# Shaping a nanobody against the antitoxin HicB

On the bacterial antitoxin HicB, this nanobody covers a surface made of short strands, nearby loops and one face of a helix. The patch mixes hydrophobic side chains with polar and acidic ones.

The HicB target sequence: MDYQYPAQLTKLDNGSVMAEFRDVPEALTHGADEENALTWARDALLVALSGYMDDRRPIPPPTKPKRGEPVVEVPPLQAMKLAIYQAMLEQQVTQATLGEQMGIDGRQVRRILDLDHNTRIDHLLRALDVLGKRISVAISNAA

The starting nanobody, which is the binder: EVQLVESGGGLVQAGGSLRLSCVASGISVRTSSLAWYRQPPGNERDWVATIFYDLINYADSVKGRFTVSRDNAKNTLYLQMNSLEPEDTATYYCWDLRSRIWGQGTLVTVSS

Predicted starting complex, target first:
């Protein structure tokens, strides 16, 4: 499960830059230059993906980056929350059912599914375990 | 069909304030990525600000003076302009990033 989305940058006539994602078309943003646009693009991507969760839609799978396309990564804890949501959708598990299976109330379940909430990793691992999912961690060189 | 209609432009003295409106149809201001642009006389359109949900990105030239907001019930985007300077004189446009549709614009003239 890989939540790395290629971005498409378009330089506008006034030197500013539009950033979009072919895989998540709702996530459009605009910045003063490429670096500024990419900074805002990560936030726009997360907000758009939260919208998919709110609307009970499948998370769009990322396509492979084309030459020259920067890749915007969903941070690890948010990626775990997206994976929990996707597993719930596939298995037709409601928030109420997840709460029962985990022994937590509805507020705590909503926090697990809130990309803006800093949820403890052990709670996310419990949710994945309940849903029959396992996570493995791979470390690679940044450069 | 996406339509954007700007209003609220006019003549204002330097240091004054003005609020622009952009009424949208065919899209939702709640969920759409929308921008304000302005075109000074004889110049290209300049980016002013972009809004997507609660994410608002401002151009440095207006940061601290201009505020973007919206009214979801009226499907309307706003630009509150404070501490206006003659350099802010321009036709102001609302723009939908997805459809690439522009409004027709509203003229703001800031006199010294």
């Amino acid at each position: 499960m890989d939540y790395q989305y290629p971005a498409q940058l378009t330089k506008l006539d006034n030197g500013s830059v539009m950033a979009e994602f072919r895989d998540v078309p709702e996530a459009l943003t605009h910045g003063a230059d490429e670096e500024n646009a990419l900074t805002w693009a990560r936030d726009a991507l997360l907000v758009a993906l939260s919208g998919y969760m709110d609307d009970r839609r499948p998370i769009p799978p990322p396509t492979k980056p084309k030459r020259g396309e920067p890749v915007v990564e969903v941070p690890p804890l948010q990626a775990m929350k997206l994976a929990i949501y996707q597993a719930m959708l596939e298995q037709q598990v409601t928030q109420a059912t997840l709460g029962e299976q985990m022994g937590i109330d509805g507020r705590q379940v909503r926090r697990i599914l809130d990309l803006d909430h800093n949820t403890r990793i052990d709670h996310l691992l419990r949710a994945l375990d309940v849903l029959g999912k396992r996570i493995s961690v791979a470390i690679s060189n940044a450069a | 069909e996406v339509q954007l209609v700007e209003s609220g432009g006019g003549l204002v003295q330097a240091g004054g304030s003005l609020r622009l409106s952009c009424v949208a149809s065919g899209i939702s201001v709640r969920t759409s990525s929308l921008a304000w642009y302005r075109q000074p006389p004889g110049n290209e359109r300049d980016w002013v600000a972009t809004i997507f949900y609660d994410l608002i990105n401002y151009a440095d030239s207006v940061k601290g003076r201009f505020t973007v907001s919206r009214d979801n019930a009226k499907n309307t985007l706003y630009l509150q302009m404070n501490s206006l300077e003659p350099e802010d004189t321009a036709t102001y446009y609302c723009w939908d990033l997805r459809s690439r549709i522009w409004g027709q614009g509203t003229l703001v003239t800031v006199s010294s």

Residues are numbered sequentially along each chain, not by an antibody scheme. All structures and binding changes here come from computer prediction, not from experiment.

At the start, the binder's CDR2 loop lies against the target's helix, around Trp40, Asp43, Ala44, Val47 and Ala48. CDR1 and CDR3 meet the target's Leu28, and the binder's framework residues Tyr37 and Trp47 meet its His30. Each trial is compared with the parent sequence, the best design up to that point.

## T50H and N57S

What happens when two CDR2 positions change together through T50H and N57S? Predicted binding is essentially unchanged. The binder's Thr50 touches the target's His30, and the larger histidine also reaches Thr29. Ser57 stays against the target's Trp40 but lacks the hydrogen bond that Asn57 makes to it. The changes may offset each other, or both may matter little. Neither is kept.

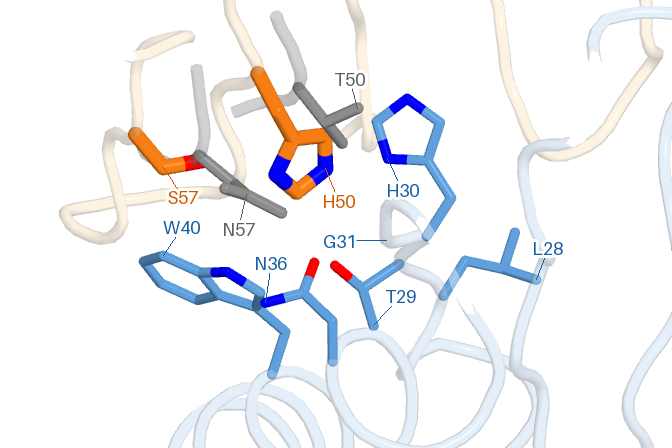
T50H and N57S near the target's Thr29, His30 and Trp40, with old side chains in gray, new ones in orange and target residues in blue. The close-ups each come from a single predicted structure, whose polar contacts are dashed; the description keeps to bonds found in a majority of the models.

## F52Y and L55K

How does CDR2 respond to F52Y and L55K? The variant is predicted to bind about as well as the parent sequence, which stays in place. The binder's Phe52 spans the target's Glu26, Ala27, Ala44, Val47 and Ala48, while Leu55 covers Trp40, Asp43, Ala44 and Val47. Tyr52 touches only Asp43 and Ala44, hydrogen bonding to the aspartate. Lys55 forms a salt bridge with that same aspartate and still reaches Val47. New polar interactions plausibly make up for the lost hydrophobic coverage.

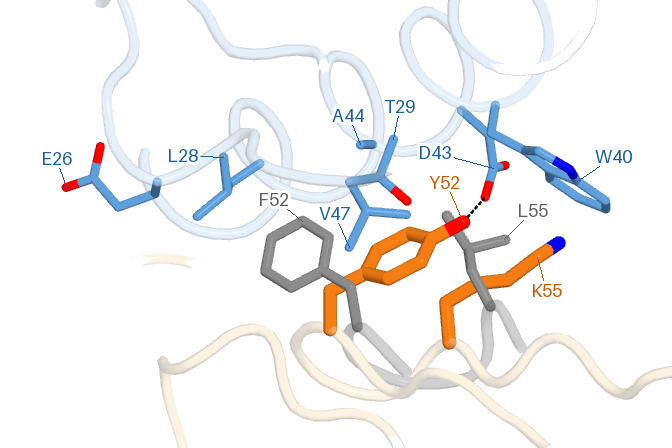
F52Y and L55K beside the target's Glu26, Trp40, Asp43, Ala44 and Val47.

## L55N

What does L55N do on its own in CDR2? It is expected to reduce affinity, and it is dropped. The model cannot place this variant reliably, so its contacts are unknown. Asparagine is close to leucine in size but polar, and probably a poor cover for the target's Trp40, Ala44 and Val47. Unlike lysine, it offers no charge to pair with Asp43.

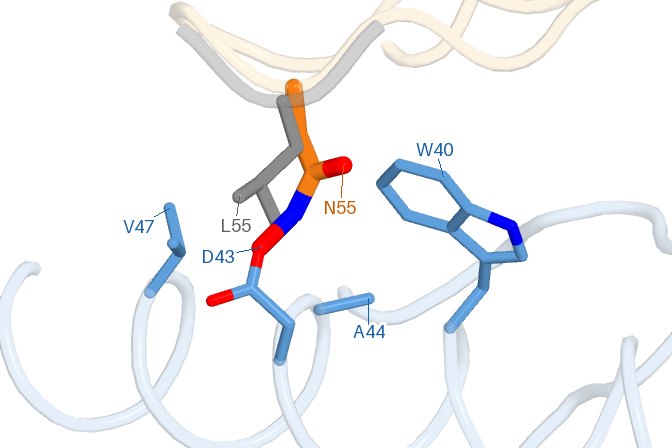
L55N with the target's Trp40, Asp43, Ala44 and Val47.

## R98K

Does R98K, in CDR3, alter the complex? The predicted effect is neutral, and the parent sequence stands. Lysine rests against the target's Leu28 as arginine does, although the binder's Phe52 loses touch with the target's Val47. Both side chains are long, flexible and positive, which may explain why either serves.

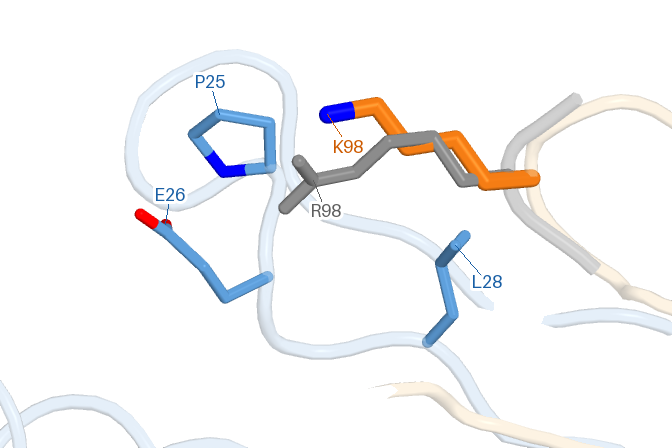
R98K next to the target's Pro25, Glu26 and Leu28.

## S33Y and N57L

What follows from pairing S33Y in CDR1 with N57L in CDR2? The pair is predicted to destabilize the complex greatly and is discarded. In the parent sequence, the binder's Ser33 nestles against the target's Leu28 and hydrogen bonds to its backbone, while Asn57 bonds to Trp40. No dependable binding geometry emerges for the variant. Tyrosine may be too large for the serine's niche, and leucine has no side-chain hydrogen bonding, but their effects cannot be separated.

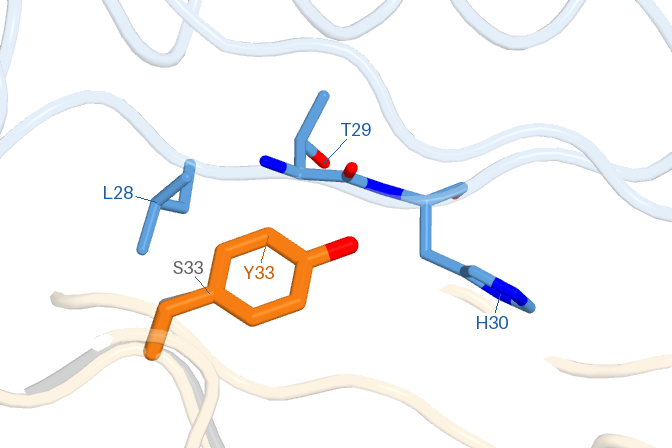
S33Y, with the variant laid onto the earlier design's pose, near the target's Leu28, Thr29 and His30.

## L97F and R100L

How does CDR3 fare with L97F and R100L? This variant is a much poorer predicted binder and is set aside. The binder's Leu97 normally lies on the target's Leu28 and Thr29, and Arg100 lies on Met18. With both replaced, the model finds no convincing arrangement of the two proteins. A rigid ring at position 97 might crowd the target, though the leucine at position 100 could also be responsible.

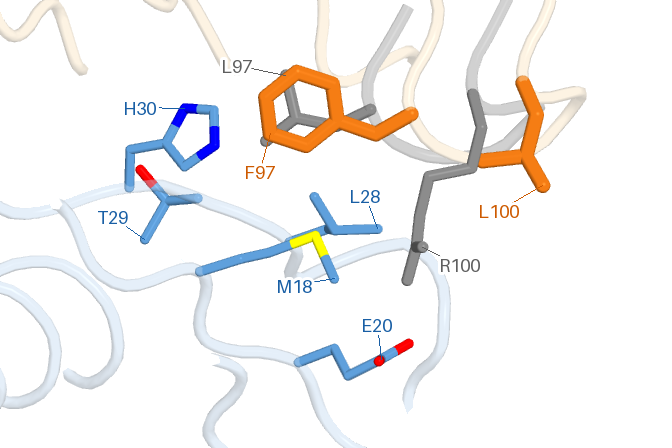
L97F and R100L with the target's Met18, Glu20, Leu28, Thr29 and His30.

## S28T and Y53K

What comes of S28T in CDR1 together with Y53K in CDR2? The predicted effect is positive, and both substitutions enter the parent sequence. The binder's position 28 makes no lasting target contact as serine or threonine. Lys53 leans on the target's Val47 as Tyr53 does, presumably through the hydrocarbon part of its side chain. These contacts do not explain the gain, and neither substitution can be credited alone.

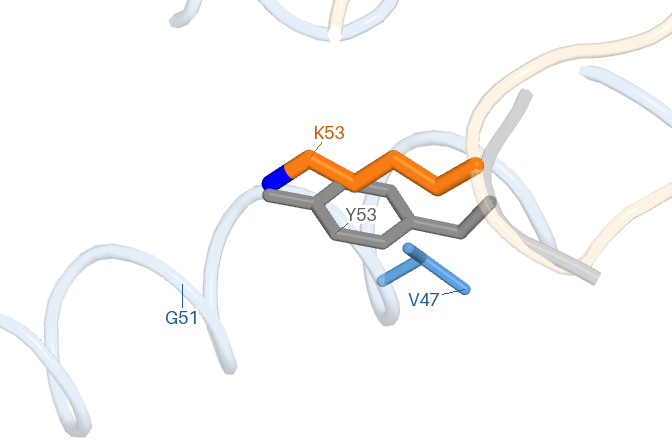
Y53K near the target's Val47 and Gly51.

## S32A and D54G

What is the effect of S32A in CDR1 combined with D54G in CDR2? The pair is expected to enhance affinity and is carried forward. Neither binder position holds a steady contact with the target, before or after, so the benefit is probably indirect. Glycine might ease the CDR2 turn, or removing a negative charge might suit an acidic target surface. The alanine could equally contribute.

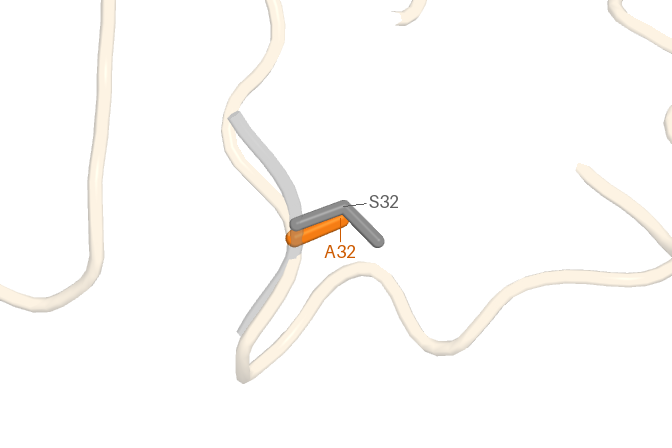
S32A, with no target residue close enough to be drawn.

## L55F and L97N

Where do L55F in CDR2 and L97N in CDR3 lead? The variant is predicted to bind far worse and is not retained. The binder's Leu55 now touches the target's Asp43 and Ala44, and phenylalanine adds Thr29, Trp40 and Val47. Meanwhile, Asn97 keeps only the target's Leu28, where Leu97 also covers Thr29 and His30.

The whole binder shifts. Its Ser33 trades the backbone bond with the target's Leu28 for one with Glu26, its Tyr37 loses a hydrogen bond to Asn14, and its Glu44 approaches the like-charged target residue Asp13. Wider contact at one position can thus accompany a poorer overall fit.

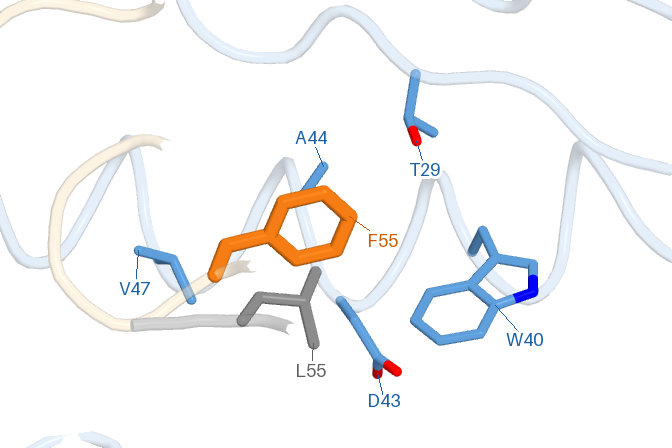
L55F among the target's Thr29, Trp40, Asp43, Ala44 and Val47.

## R98Y

How does the single CDR3 substitution R98Y turn out? Its predicted effect is strongly negative, so arginine stays. In the current parent sequence, the binder's Arg98 hydrogen bonds to the backbone of the target's Pro25 and lies against Leu28. Tyrosine keeps only the Leu28 contact. The binder's Tyr37 also loses its bond to the target's Asn14, and a new salt bridge from the binder's Arg100 to Glu20 does not compensate. Since lysine is tolerated in the starting design, this site seems to favor a flexible, positive side chain, fitting for its acidic surroundings.

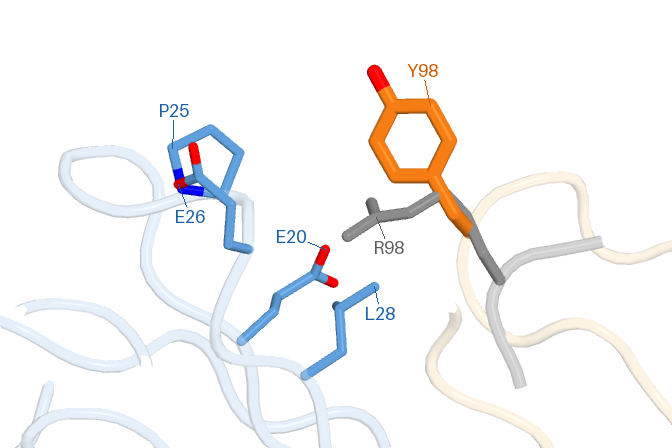
R98Y with the target's Glu20, Pro25, Glu26 and Leu28.

## L55H and L97F

What results from L55H in CDR2 alongside L97F in CDR3? The combination is expected to reduce affinity sharply, and both leucines remain. Their contacts, from binder position 55 to the target's Asp43 and Ala44 and from position 97 to Leu28, Thr29 and His30, give way to an uncertain placement. Phe97 has now appeared in two poorly scoring pairs, which casts suspicion on it without isolating it.

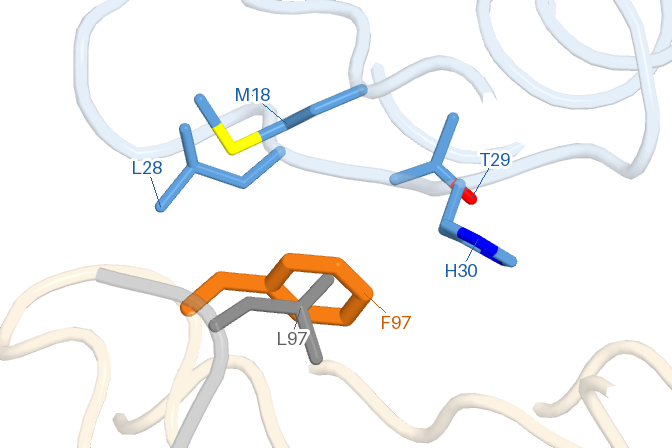
L97F beside the target's Met18, Leu28, Thr29 and His30.

## L55Y

What does L55Y alone do in CDR2? It is predicted to destabilize the complex severely and is rejected. The modelled pose is too uncertain to show what replaces leucine's contacts with the target's Asp43 and Ala44. The loss belongs to this one substitution, suggesting that a bulky ring sits badly against the helix. The phenylalanine and histidine variants are consistent with that reading.

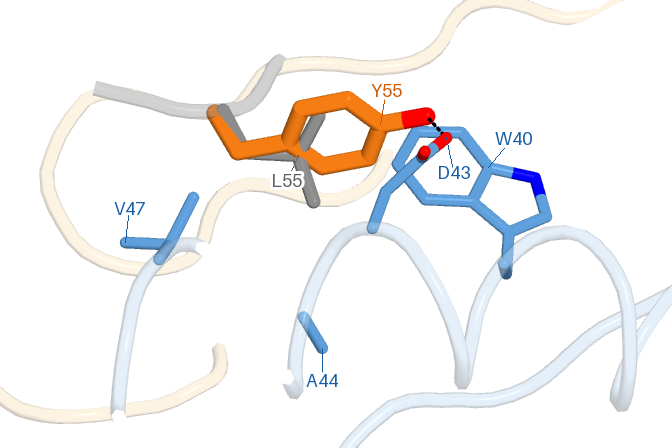
L55Y near the target's Trp40, Asp43, Ala44 and Val47.

## T28I and T31R

How do T28I and T31R, both in CDR1, affect the design? The result is a poorer predicted binder, and the parent sequence keeps both threonines. Neither binder position engages the target consistently in either version. Farther away, the binder's Tyr37 loses its hydrogen bond to the target's Asn14. A change in loop shape could be the link, but the contacts leave the cause open.

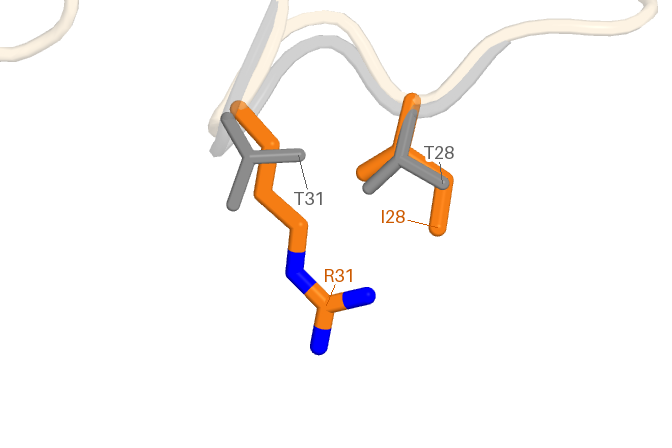
T31R and T28I, with no target residue near enough to be drawn.

## R98F

What happens in CDR3 with R98F? The variant is predicted to bind much worse and is not adopted. Phenylalanine retains neither arginine's bond to the backbone of the target's Pro25 nor its contact with Leu28. As with tyrosine, the binder's Tyr37 lets go of the target's Asn14 and its Arg100 pairs with Glu20. Two separate aromatic substitutions now support the inference that position 98 prefers a long, basic side chain.

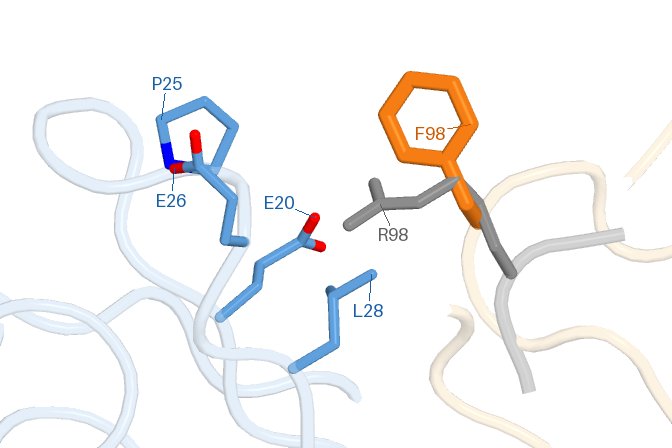
R98F with the target's Glu20, Pro25, Glu26 and Leu28.

## L55R and R100Y

What do L55R in CDR2 and R100Y in CDR3 produce together? The predicted effect is negative and large, so neither is kept. The binder's Arg55 touches the target's Asp43 and Val47 and forms a salt bridge with Asp116, but gives up leucine's contact with Ala44. Tyr100 settles on the target's Met18, where Arg100 only grazes Thr10, Leu12 and Met18. The new contacts look attractive and do not account for the loss, which could come from either substitution.

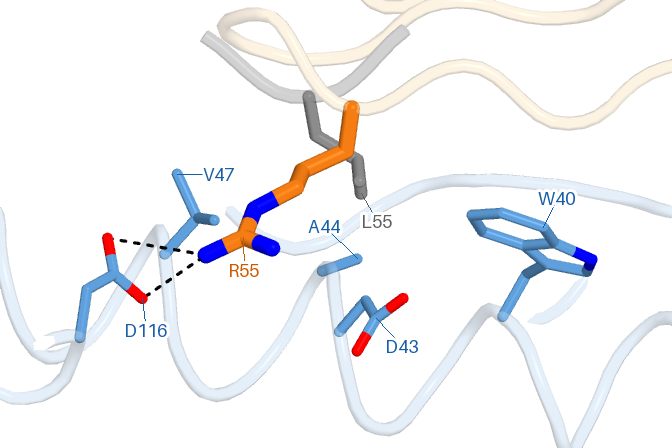
L55R with the target's Asp43, Ala44, Val47 and Asp116.

## R100Q

How does R100Q by itself change CDR3? It is expected to enhance affinity greatly, and it joins the parent sequence. Glutamine merely brushes the target's Leu12, so direct contact is an unlikely explanation. Nearby, the binder's Trp95 gains contact with the target's Asn14, and Leu97 reaches Met18. The binder's Tyr37 and Trp47 lose hydrogen bonds to the target's His30, and Trp47 stops touching it. A shorter, neutral side chain may let the rest of CDR3 settle more closely onto the target's strands.

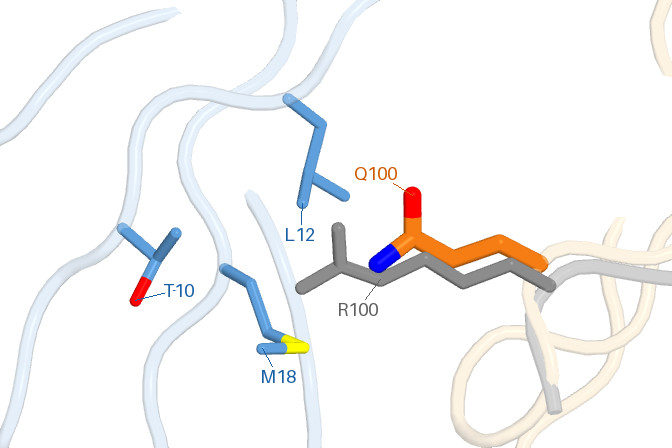
R100Q near the target's Thr10, Leu12 and Met18.

## S33G and A35V

What is the outcome of S33G and A35V in CDR1? The variant is a far poorer predicted binder, and the parent sequence is unchanged. Gly33 loses both the serine's contact with the target's Leu28 and its hydrogen bond to that backbone. Val35 presses on the target's His30, which Ala35 scarcely reaches. The binder's Tyr37 comes off His30, and its Phe52 leaves the target's Ala44 and Val47 while gaining Leu28. Either the missing hydroxyl or the added bulk could unseat the binder.

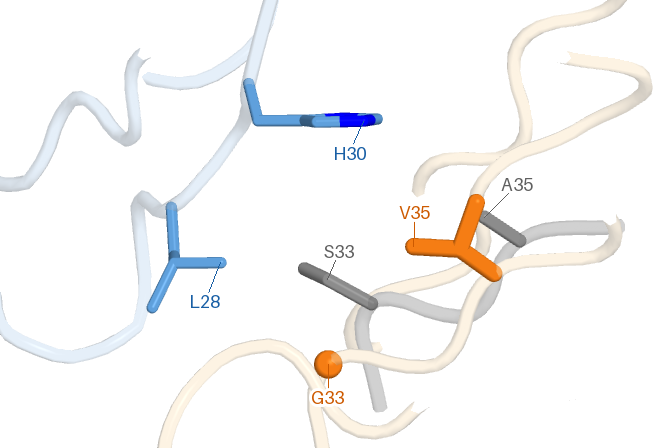
S33G and A35V beside the target's Leu28 and His30.

## N57S and L97Y

What happens when N57S in CDR2 accompanies L97Y in CDR3? The pair is predicted to destabilize the complex substantially and is left out. In the parent sequence, the binder's Asn57 rests on the target's Trp40, and Leu97 fits among Met18, Leu28, Thr29 and His30. The variant yields no trustworthy pose. Because Ser57 appears earlier in a neutral pair, tyrosine is the likelier cause, although that comparison involves a different background.

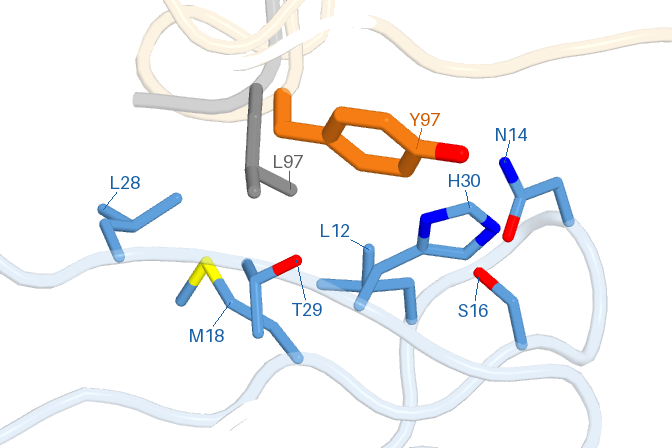
L97Y among the target's Met18, Leu28, Thr29 and His30.

## The resulting design

The best design overall carries S28T, S32A, Y53K, D54G and R100Q. It is predicted to bind far better than the starting nanobody, and its interface is modelled with confidence.

Its sequence: EVQLVESGGGLVQAGGSLRLSCVASGITVRTASLAWYRQPPGNERDWVATIFKGLINYADSVKGRFTVSRDNAKNTLYLQMNSLEPEDTATYYCWDLRSQIWGQGTLVTVSS

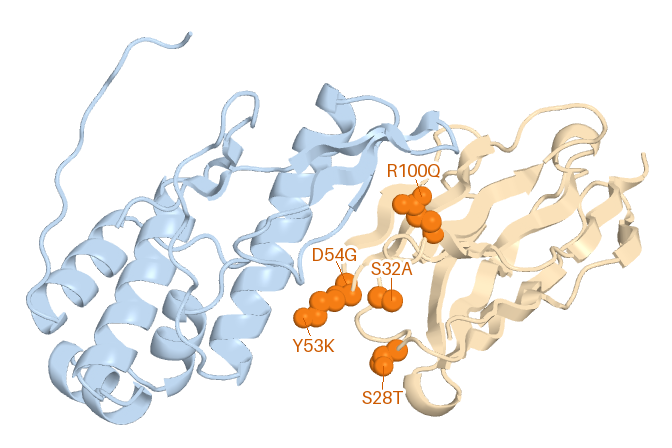
The whole final complex, with the target in pale blue, the binder in pale orange and the side chains that differ from the start as orange spheres.

## What HicB wants from a binder

Against the target's helix, the predictions favor a hydrophobic CDR2 face, with the binder's Phe52 reaching Ala44, Val47 and Ala48, Leu55 on Asp43 and Ala44, and Asn57 on Trp40. Tyr52 with Lys55 is a tolerated alternative in the starting design. Asparagine and tyrosine at position 55 are each disfavored.

Around the target's Leu28, the predictions favor the binder's small, hydrogen-bonding Ser33, an aliphatic Leu97 and a long, basic residue at position 98. Aromatic rings at 98 are best avoided. Every variant that changes position 33 or 97 also fares badly, though always with a second substitution present. The binder's Tyr37, Thr50 and Trp95 complete the interface around the target's His30, with Tyr37 and Thr50 supplying hydrogen bonds to Asn14 and His30 respectively.

The predicted gains come from the margins: neutral glutamine at binder position 100, Thr28 with Lys53, and Ala32 with Gly54. The predictions favor preserving the central contacts and adjusting their surroundings, since extra bulk or a new salt bridge does not by itself signal a better complex.